The target is the helix-turn-helix domain of the DnaA protein from Paracoccus: MTTLPRIVRQPDASPFTREDVAAIRRASSEVMAIEGIAGEAAKLAGMTFARITGPDRHAAAVKVRDVICYRCNALGYSASDIARALKRDHSTIITAIRREAARRGEI

The starting design is an antibody Fv, with heavy (H:) and light (L:) chains each numbered sequentially: VH: QVQLVESGGGVVQPGRSLRLSCASSGFTYDYAGMHWVRQPPGKGLEWVAFIAQYFDLIYYSDSVKGRFTISRDNSKNTVYLQMNSLRAEDTALYYCARQEFESRNDYMSWYWGQGTLVTVSS VL: EIVLTQSPSSLSASVQDRVTITCRASQVVSNELAWFQQKPGKAPKLLIYAASNLQSGVPSRFRGSGSGTDFTLTISSLQPEDFATYYCQQYYYEPRTFGGGTKVDIK

Modelled complex:
Amino acid sequence: MTTLPRIVRQPDASPFTREDVAAIRRASSEVMAIEGIAGEAAKLAGMTFARITGPDRHAAAVKVRDVICYRCNALGYSASDIARALKRDHSTIITAIRREAARRGEI
Amino acid sequence: QVQLVESGGGVVQPGRSLRLSCASSGFTYDYAGMHWVRQPPGKGLEWVAFIAQYFDLIYYSDSVKGRFTISRDNSKNTVYLQMNSLRAEDTALYYCARQEFESRNDYMSWYWGQGTLVTVSS
Amino acid sequence: EIVLTQSPSSLSASVQDRVTITCRASQVVSNELAWFQQKPGKAPKLLIYAASNLQSGVPSRFRGSGSGTDFTLTISSLQPEDFATYYCQQYYYEPRTFGGGTKVDIK
Repeated sequence: MTTLPRIVRQPDASPFTREDVAAIRRASSEVMAIEGIAGEAAKLAGMTFARITGPDRHAAAVKVRDVICYRCNALGYSASDIARALKRDHSTIITAIRREAARRGEI
Repeated sequence: QVQLVESGGGVVQPGRSLRLSCASSGFTYDYAGMHWVRQPPGKGLEWVAFIAQYFDLIYYSDSVKGRFTISRDNSKNTVYLQMNSLRAEDTALYYCARQEFESRNDYMSWYWGQGTLVTVSS
Repeated sequence: EIVLTQSPSSLSASVQDRVTITCRASQVVSNELAWFQQKPGKAPKLLIYAASNLQSGVPSRFRGSGSGTDFTLTISSLQPEDFATYYCQQYYYEPRTFGGGTKVDIK
């Protein structure tokens, strides 16, 4: 989950620092990159991007999400950014990465 | 120009086998789910089988599970349907169809071949 | 398998009538429902995807609505070329099943 500051309409007009803006831009850029990877995986699997980010727990969607998580982790994306992109909690992402590594015989 | 061409249909006796082929051209090969959909004469559409480009995602309708096998040869842009232990109720026009999605939105497209007729009779 | 029940199975209508066809899914399919038109001797033609989105080149008299389990195709003013059989199809779960069809005949 992104911890970005909330915009507050108050007499004091100091809602964001330079560090806040940089963090927002970096988090947005990384989430967009993961969404791109997820979207291409969904196309190759013959399903919608919405299904990948939605609640479907059937084996096909789980398998595709596991691959997405594994690939993004291998590329160096944080589990937190993957979780935000896929609308999942952090522990789900870790489990998905491990499940895919096991499928590949790596653990 | 995108195109799907089915072949391999014909008349066969019950219990025999046929292999259908679906050749694709004009598509970006990396972005497709491929289907077989059949239509018995005068009846509705019945989904038969699906194969994804990757992920080993293969699905069958209950009516053909265990008898039919879908496969693809990526080097030939061709999808196959191996139909074993054919029955009279398998008589139908068999369409090959391609279902494409876009990566970041709800857009979806379908492309259909003209179908290949399979008749199972004694 | 998800069963899609279309109603009615057939209907007779006159040119310029408003036609309404329903499709009910045995389980929730989100908005991942398509409508196809098929004329004799022809392959099906996609009209509506994602429950309500009109495919390119489809006349605006066609309208899709619904979500979850209950979906409707409406033709606001039936034209002579609209006499055909209409199928719904869900693509949320495997296998991606079709409804039984609704034949629209001239009255």

Every structure and every effect on binding described here is predicted by computation, and none has been measured.

Our first mutant combines H:F55Y, H:L57F and L:Y92S, and its predicted affinity is lower than that of the starting design. Originally, H:Phe55 lies against the target's Ala41, Leu44, Ala45, Val64 and Val67, H:Leu57 covers target Ala45 and Ala60, and the backbone of L:Tyr92 hydrogen-bonds to target Arg51. That helical patch is nonpolar, so an added hydroxyl or a bulkier ring may fit poorly, but the mutant gives no reliable pose in which to check.

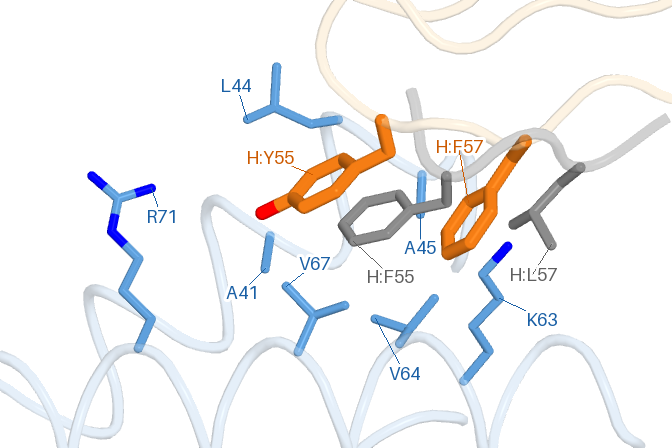
H:F55Y and H:L57F beside target Ala41, Leu44, Ala45, Val64 and Val67, with old side chains gray, new ones orange and target residues blue. In every panel, a dashed line is a polar contact in that particular model; the text counts only contacts that most of the models share.

Back on the starting design, H:D56W alone is predicted to impair binding severely. H:Asp56 only grazes target Lys63, and the tryptophan version cannot be placed with confidence. Perhaps a large ring has no room here, or the negative charge is useful near the lysine.

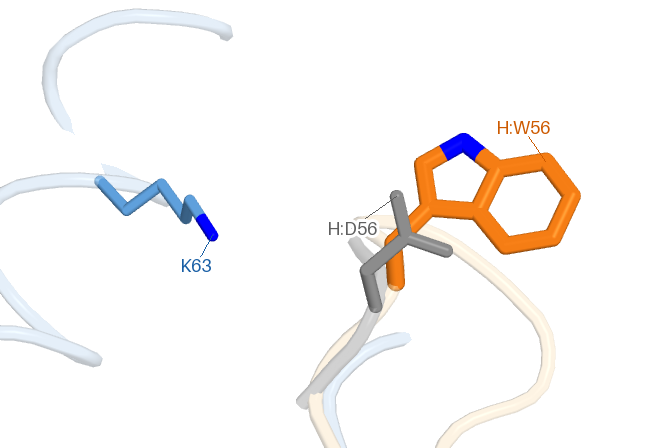
H:D56W near target Lys63.

With H:L57I, H:S103I and L:R96K, we expect a much weaker binder. Before the change, H:Leu57 rests on target Ala45 and Ala60, H:Ser103 meets target Gly39 and Lys43, and L:Arg96 hydrogen-bonds to the backbone of target Gly46. Isoleucine branches close to the backbone and lysine has less reach than arginine, so any of these fits could suffer; the new contacts are uncertain.

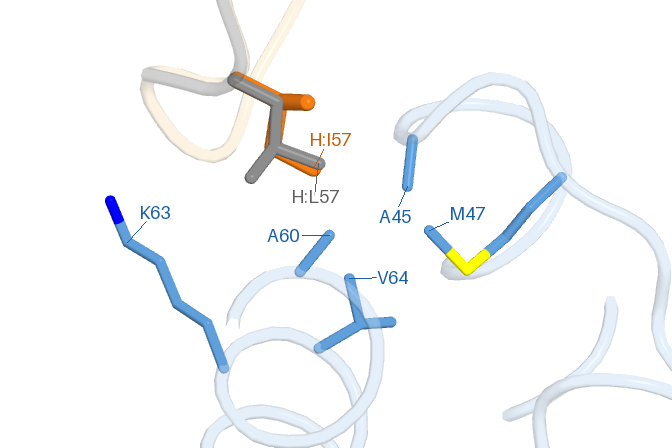
H:L57I, with the mutant laid onto the earlier design's pose, among target Ala45, Met47, Ala60, Lys63 and Val64.

Next comes H:F101Y, in CDR-H3, which is expected to reduce affinity. Both rings lie on the target loop of Gly46, Met47 and Thr48. Around them the interface shifts: H:Asp106 picks up target Thr48 and Phe49, while packing is lost between H:Tyr59 and target Ala60, L:Glu32 and target Thr48, and L:Tyr93 and target Asp56. These mixed changes do not clearly explain the cost of the hydroxyl.

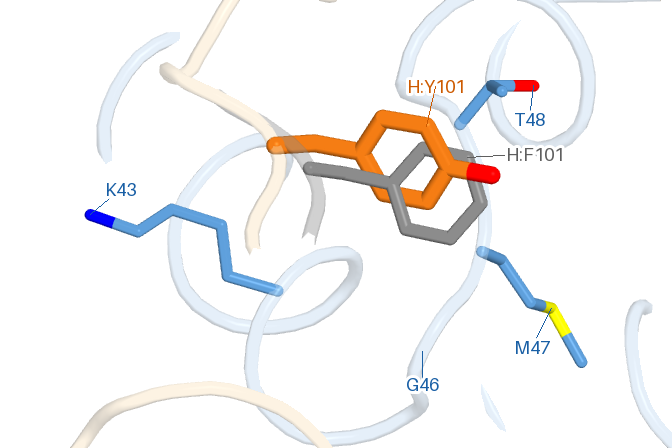
H:F101Y with target Lys43, Gly46, Met47 and Thr48.

Pairing H:G33Q with L:Y92E gives a far lower predicted affinity. H:Gly33, in CDR-H1, just brushes target Gly46, and L:Tyr92, in CDR-L3, reaches target Arg51 through its backbone. Glutamine may crowd the space that glycine leaves open, although without a trustworthy complex we cannot separate the two mutations.

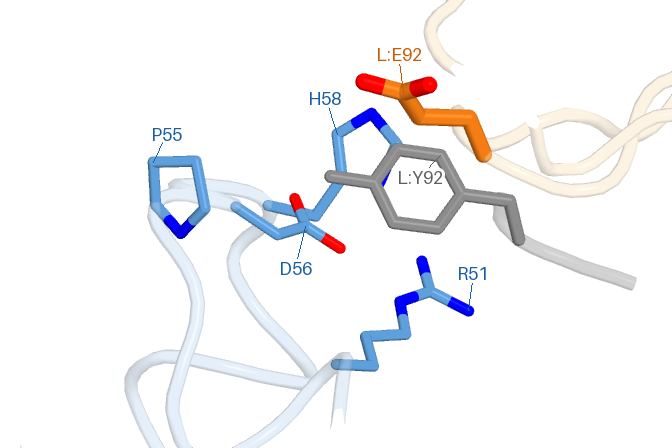
L:Y92E near target Arg51, Pro55, Asp56 and His58.

The combination of H:F55Y and H:F101H is predicted to impair binding greatly. It alters both the ring on the target's nonpolar helical patch and the ring on its Gly46 loop, and no convincing pose emerges. Both replacements are more polar than phenylalanine, which plausibly makes them harder to bury.

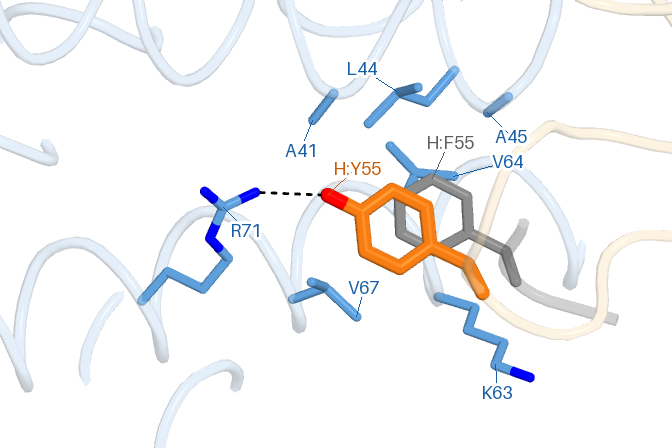
H:F55Y among target Ala41, Leu44, Ala45, Lys63, Val64 and Val67.

A mutant carrying H:D30L and H:F50S is expected to be a weaker binder. H:Asp30 has no lasting contact with the target, and H:Phe50 only skims target Ala45 and Gly46. The mutant's placement is uncertain, so contacts explain little. The phenylalanine might instead support the antibody's own loops.

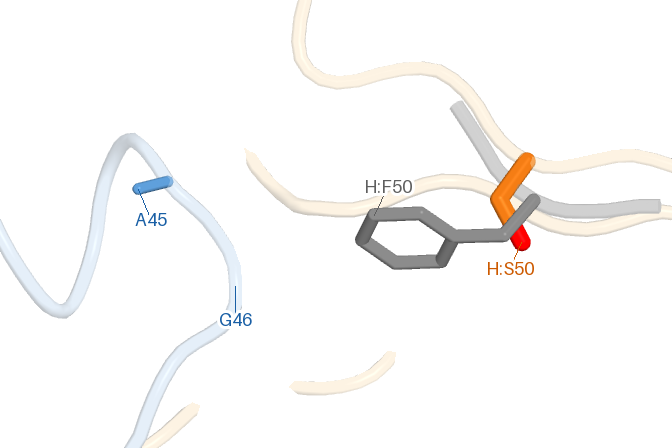
H:F50S beside target Ala45 and Gly46.

Now take H:G33D with L:R96Y: predicted affinity is lower. Both original residues face target Gly46, and the mutant has no dependable pose. Tyrosine would remove the like-charge pairing of L:Arg96 with target Arg51, but it also gives up arginine's hydrogen bond to the loop backbone, while aspartate brings a charge into what may be a tight space.

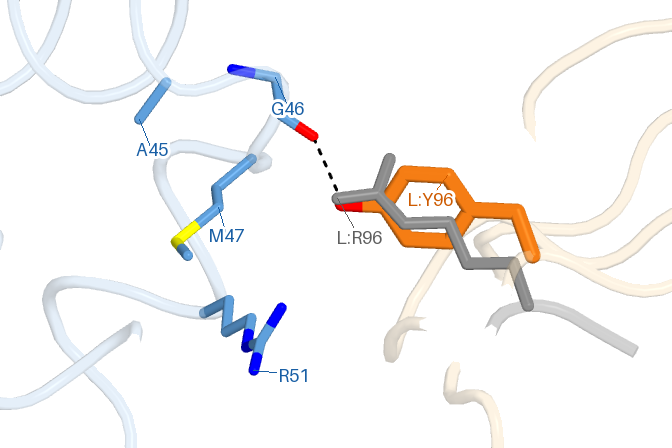
L:R96Y with target Ala45, Gly46, Met47 and Arg51.

Together, H:G33A and H:F101Y are expected to reduce affinity sharply. Both positions border the target's Gly46 loop, though their new contacts cannot be assigned. Since H:F101Y alone has a milder effect, the extra cost probably involves the alanine, suggesting that even a methyl group is unwelcome at H:Gly33.

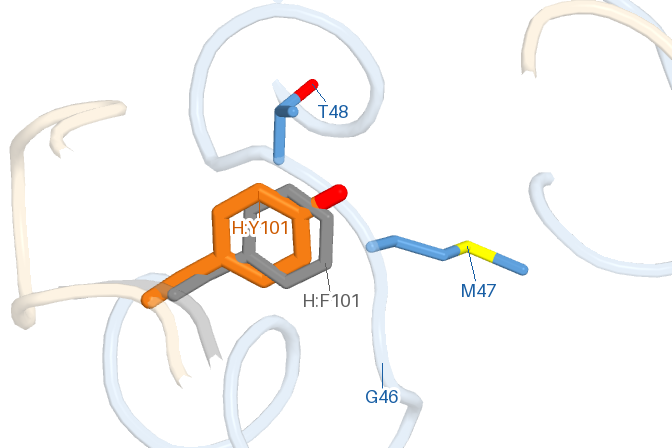
H:F101Y beside target Gly46, Met47 and Thr48.

What about H:F101I on its own? We expect a far weaker binder. The phenylalanine spans target Gly46, Met47 and Thr48, whereas the isoleucine mutant finds no well-defined pose. Hydrophobicity alone seems insufficient, and a flat ring probably matches this loop better than a branched chain.

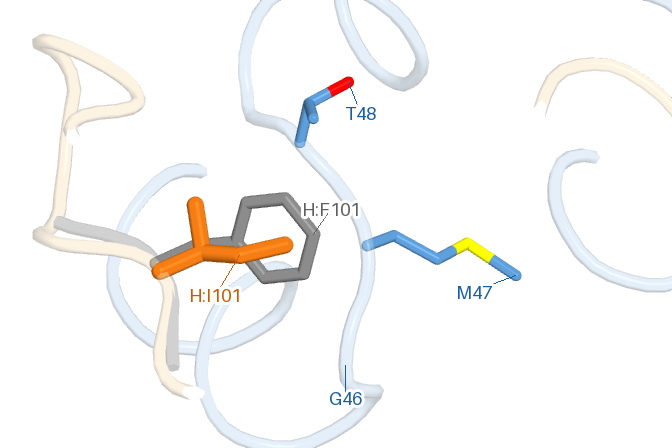
H:F101I beside target Gly46, Met47 and Thr48.

In CDR-L3, L:Y93G and L:E94Q are predicted to impair binding. L:Tyr93 leans on target Asp56 and His58, and L:Glu94 forms a salt bridge with target Arg51. The new arrangement is unresolved, but the ring and the charge are both gone, and either loss could matter. The starting sequence remains the best design so far.

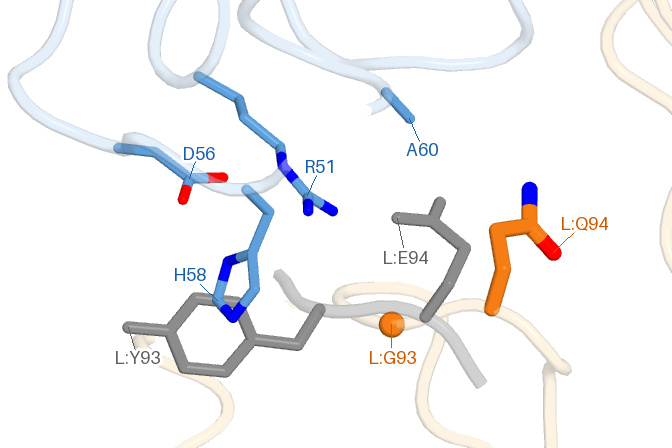
L:Y93G and L:E94Q near target Arg51, Asp56, His58 and Ala60.

The single mutation H:S103G is predicted to improve binding. The serine touches target Gly39 and Lys43, while the glycine merely grazes target Phe49. Nearby, however, H:Glu102 gains a salt bridge to target Lys43, H:Asp106 meets target Thr48 and H:Ala32 meets target Leu44, although some packing is lost, including that of H:Leu57 on target Ala45. Glycine may let CDR-H3 settle differently. This mutant becomes the best design so far.

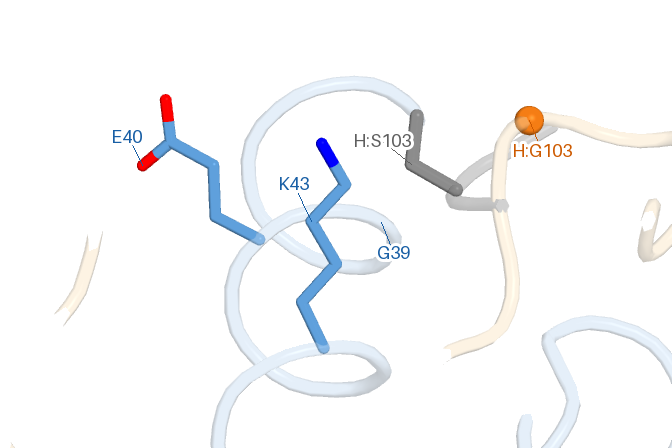
H:S103G with target Gly39, Glu40 and Lys43.

On that background, H:G103R with L:Y92D is expected to reduce affinity. The arginine lies against target Gly39 and Lys43 and pairs with target Glu40. The aspartate keeps the backbone bond to target Arg51, adding hydrogen bonds to target His58 and a salt bridge to target Arg57. Such gains do not explain the outcome; losing glycine's flexibility, or the bridge from H:Glu102 to target Lys43, may outweigh them. We keep neither mutation.

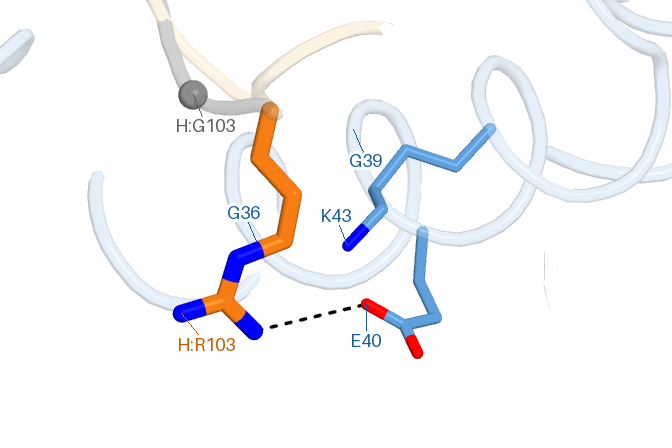
H:G103R with target Gly36, Gly39, Glu40 and Lys43.

When H:Y29S and H:L57P are introduced, predicted affinity is much lower. In the best design so far, H:Tyr29 contacts target Lys43 and Leu44, and H:Leu57 contacts target Ala60 and Lys63. The mutant cannot be positioned reliably, but serine removes a broad packing surface and proline could distort CDR-H2.

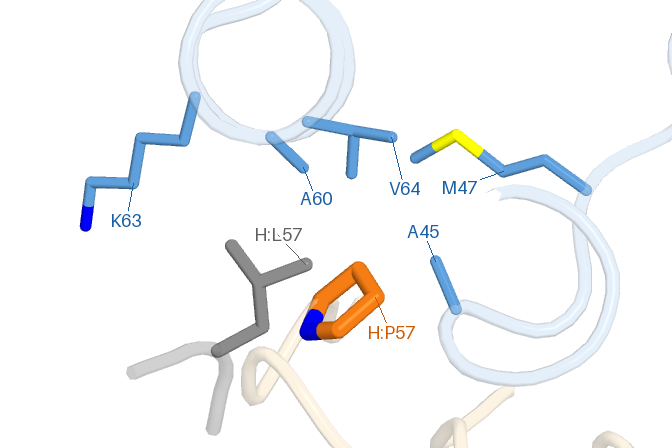
H:L57P among target Ala45, Met47, Ala60, Lys63 and Val64.

The pair H:Y31D and H:Y54K is expected to enhance affinity. H:Lys54 preserves the tyrosine's packing on target Leu44 and adds a backbone-to-backbone hydrogen bond with it. H:Gln53 now makes the same kinds of contact, and H:Leu57 regains target Ala45. H:Asp31 trades a faint touch on target Leu44 for a seemingly unfavorable position near target Glu40. The backbone pairing may account for the gain, though we cannot credit either mutation alone. Both are carried forward.

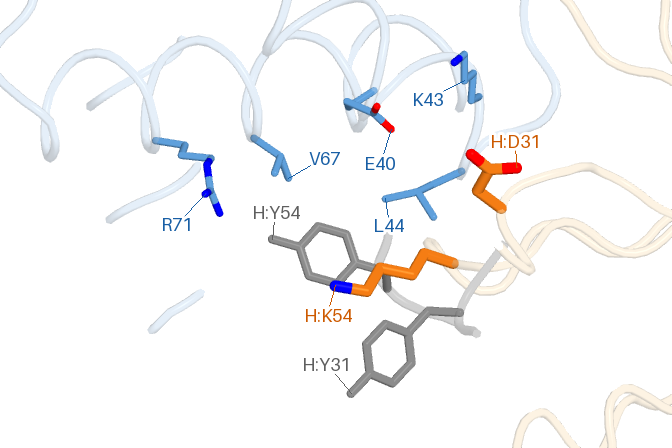
H:Y54K and H:Y31D near target Glu40, Lys43, Leu44, Val67 and Arg71.

Adding H:F55I, H:D56L and L:Y92D is predicted to impair binding heavily. This takes the H:Phe55 ring off the target's nonpolar patch, removes an acid near target Lys63, and changes the residue whose backbone binds target Arg51. No credible pose results. Isoleucine may cover the patch less fully, but its effect is not isolated, and all three mutations are dropped.

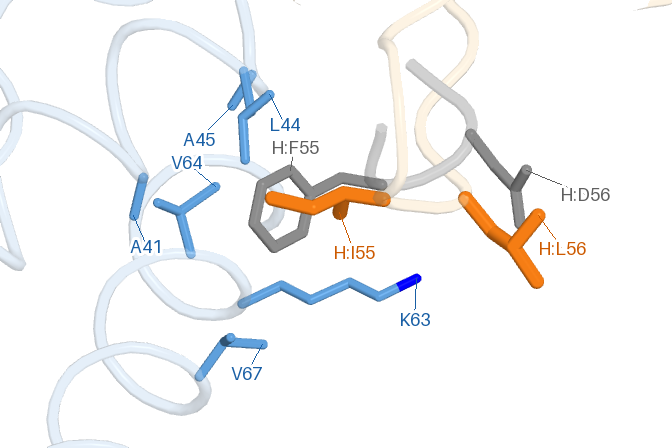
H:F55I and H:D56L among target Ala41, Leu44, Ala45, Lys63, Val64 and Val67.

With H:Q53A, H:R104T and H:N105T, predicted affinity is higher than for the best design so far. H:Ala53 retains the packing and backbone bond with target Leu44, so the longer glutamine appears dispensable. H:Thr104 still rests on target Glu35 and Phe49, without arginine's salt bridge to that glutamate, and neither H:Asn105 nor H:Thr105 holds a steady contact. H:Glu102 also loses its bridge to target Lys43, and H:Asp106 lets go of target Thr48 and Phe49. The contacts therefore leave the gain unexplained. All three mutations stay.

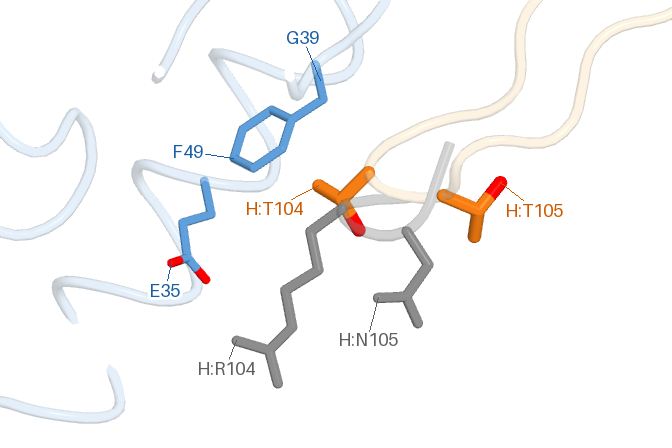
H:R104T and H:N105T near target Glu35, Gly39 and Phe49.

The best design overall carries H:Y31D, H:Q53A, H:Y54K, H:S103G, H:R104T and H:N105T. Its interface is modelled with confidence, and it is expected to be a much stronger binder than the starting design: VH: QVQLVESGGGVVQPGRSLRLSCASSGFTYDDAGMHWVRQPPGKGLEWVAFIAAKFDLIYYSDSVKGRFTISRDNSKNTVYLQMNSLRAEDTALYYCARQEFEGTTDYMSWYWGQGTLVTVSS VL: EIVLTQSPSSLSASVQDRVTITCRASQVVSNELAWFQQKPGKAPKLLIYAASNLQSGVPSRFRGSGSGTDFTLTISSLQPEDFATYYCQQYYYEPRTFGGGTKVDIK

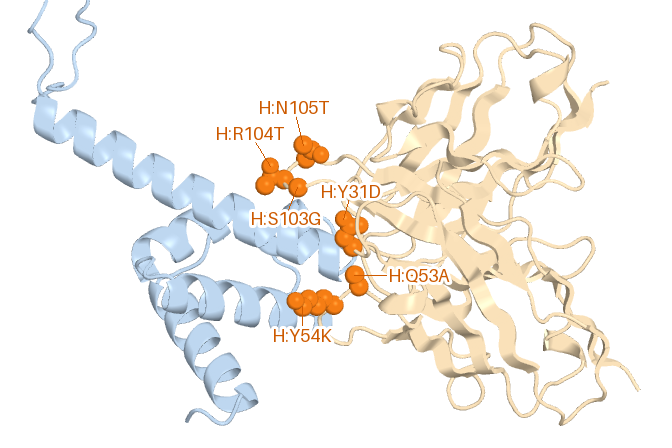
The whole final complex, with the target pale blue, the binder pale orange and side chains that differ from the start as orange spheres.

So what does this target want from a binder? The predictions favor hydrophobic cover for its helical patch, supplied by H:Phe55 with H:Ala52 and H:Leu57 alongside, and backbone hydrogen bonds from H:Ala53 and H:Lys54 to target Leu44. On the target's Gly46 to Thr48 loop they favor the plain aromatic ring of H:Phe101, flanked by hydrogen bonds from L:Arg96 and L:Glu32. Acidic side chains meet the target's positive charges in the final model, L:Glu94 at Arg51 and H:Asp31 at Lys43, while L:Tyr93 rests on target His58.

They also favor keeping H:Gly33 and H:Gly103 small. They argue against replacing H:Phe101 or putting tryptophan in place of H:Asp56 and, less directly because those mutations come in combinations, against disturbing H:Phe55, H:Leu57 or L:Arg96. Finally, avoid judging a design by its salt bridges: here a mutant can add them and fall in predicted affinity, or shed them and rise.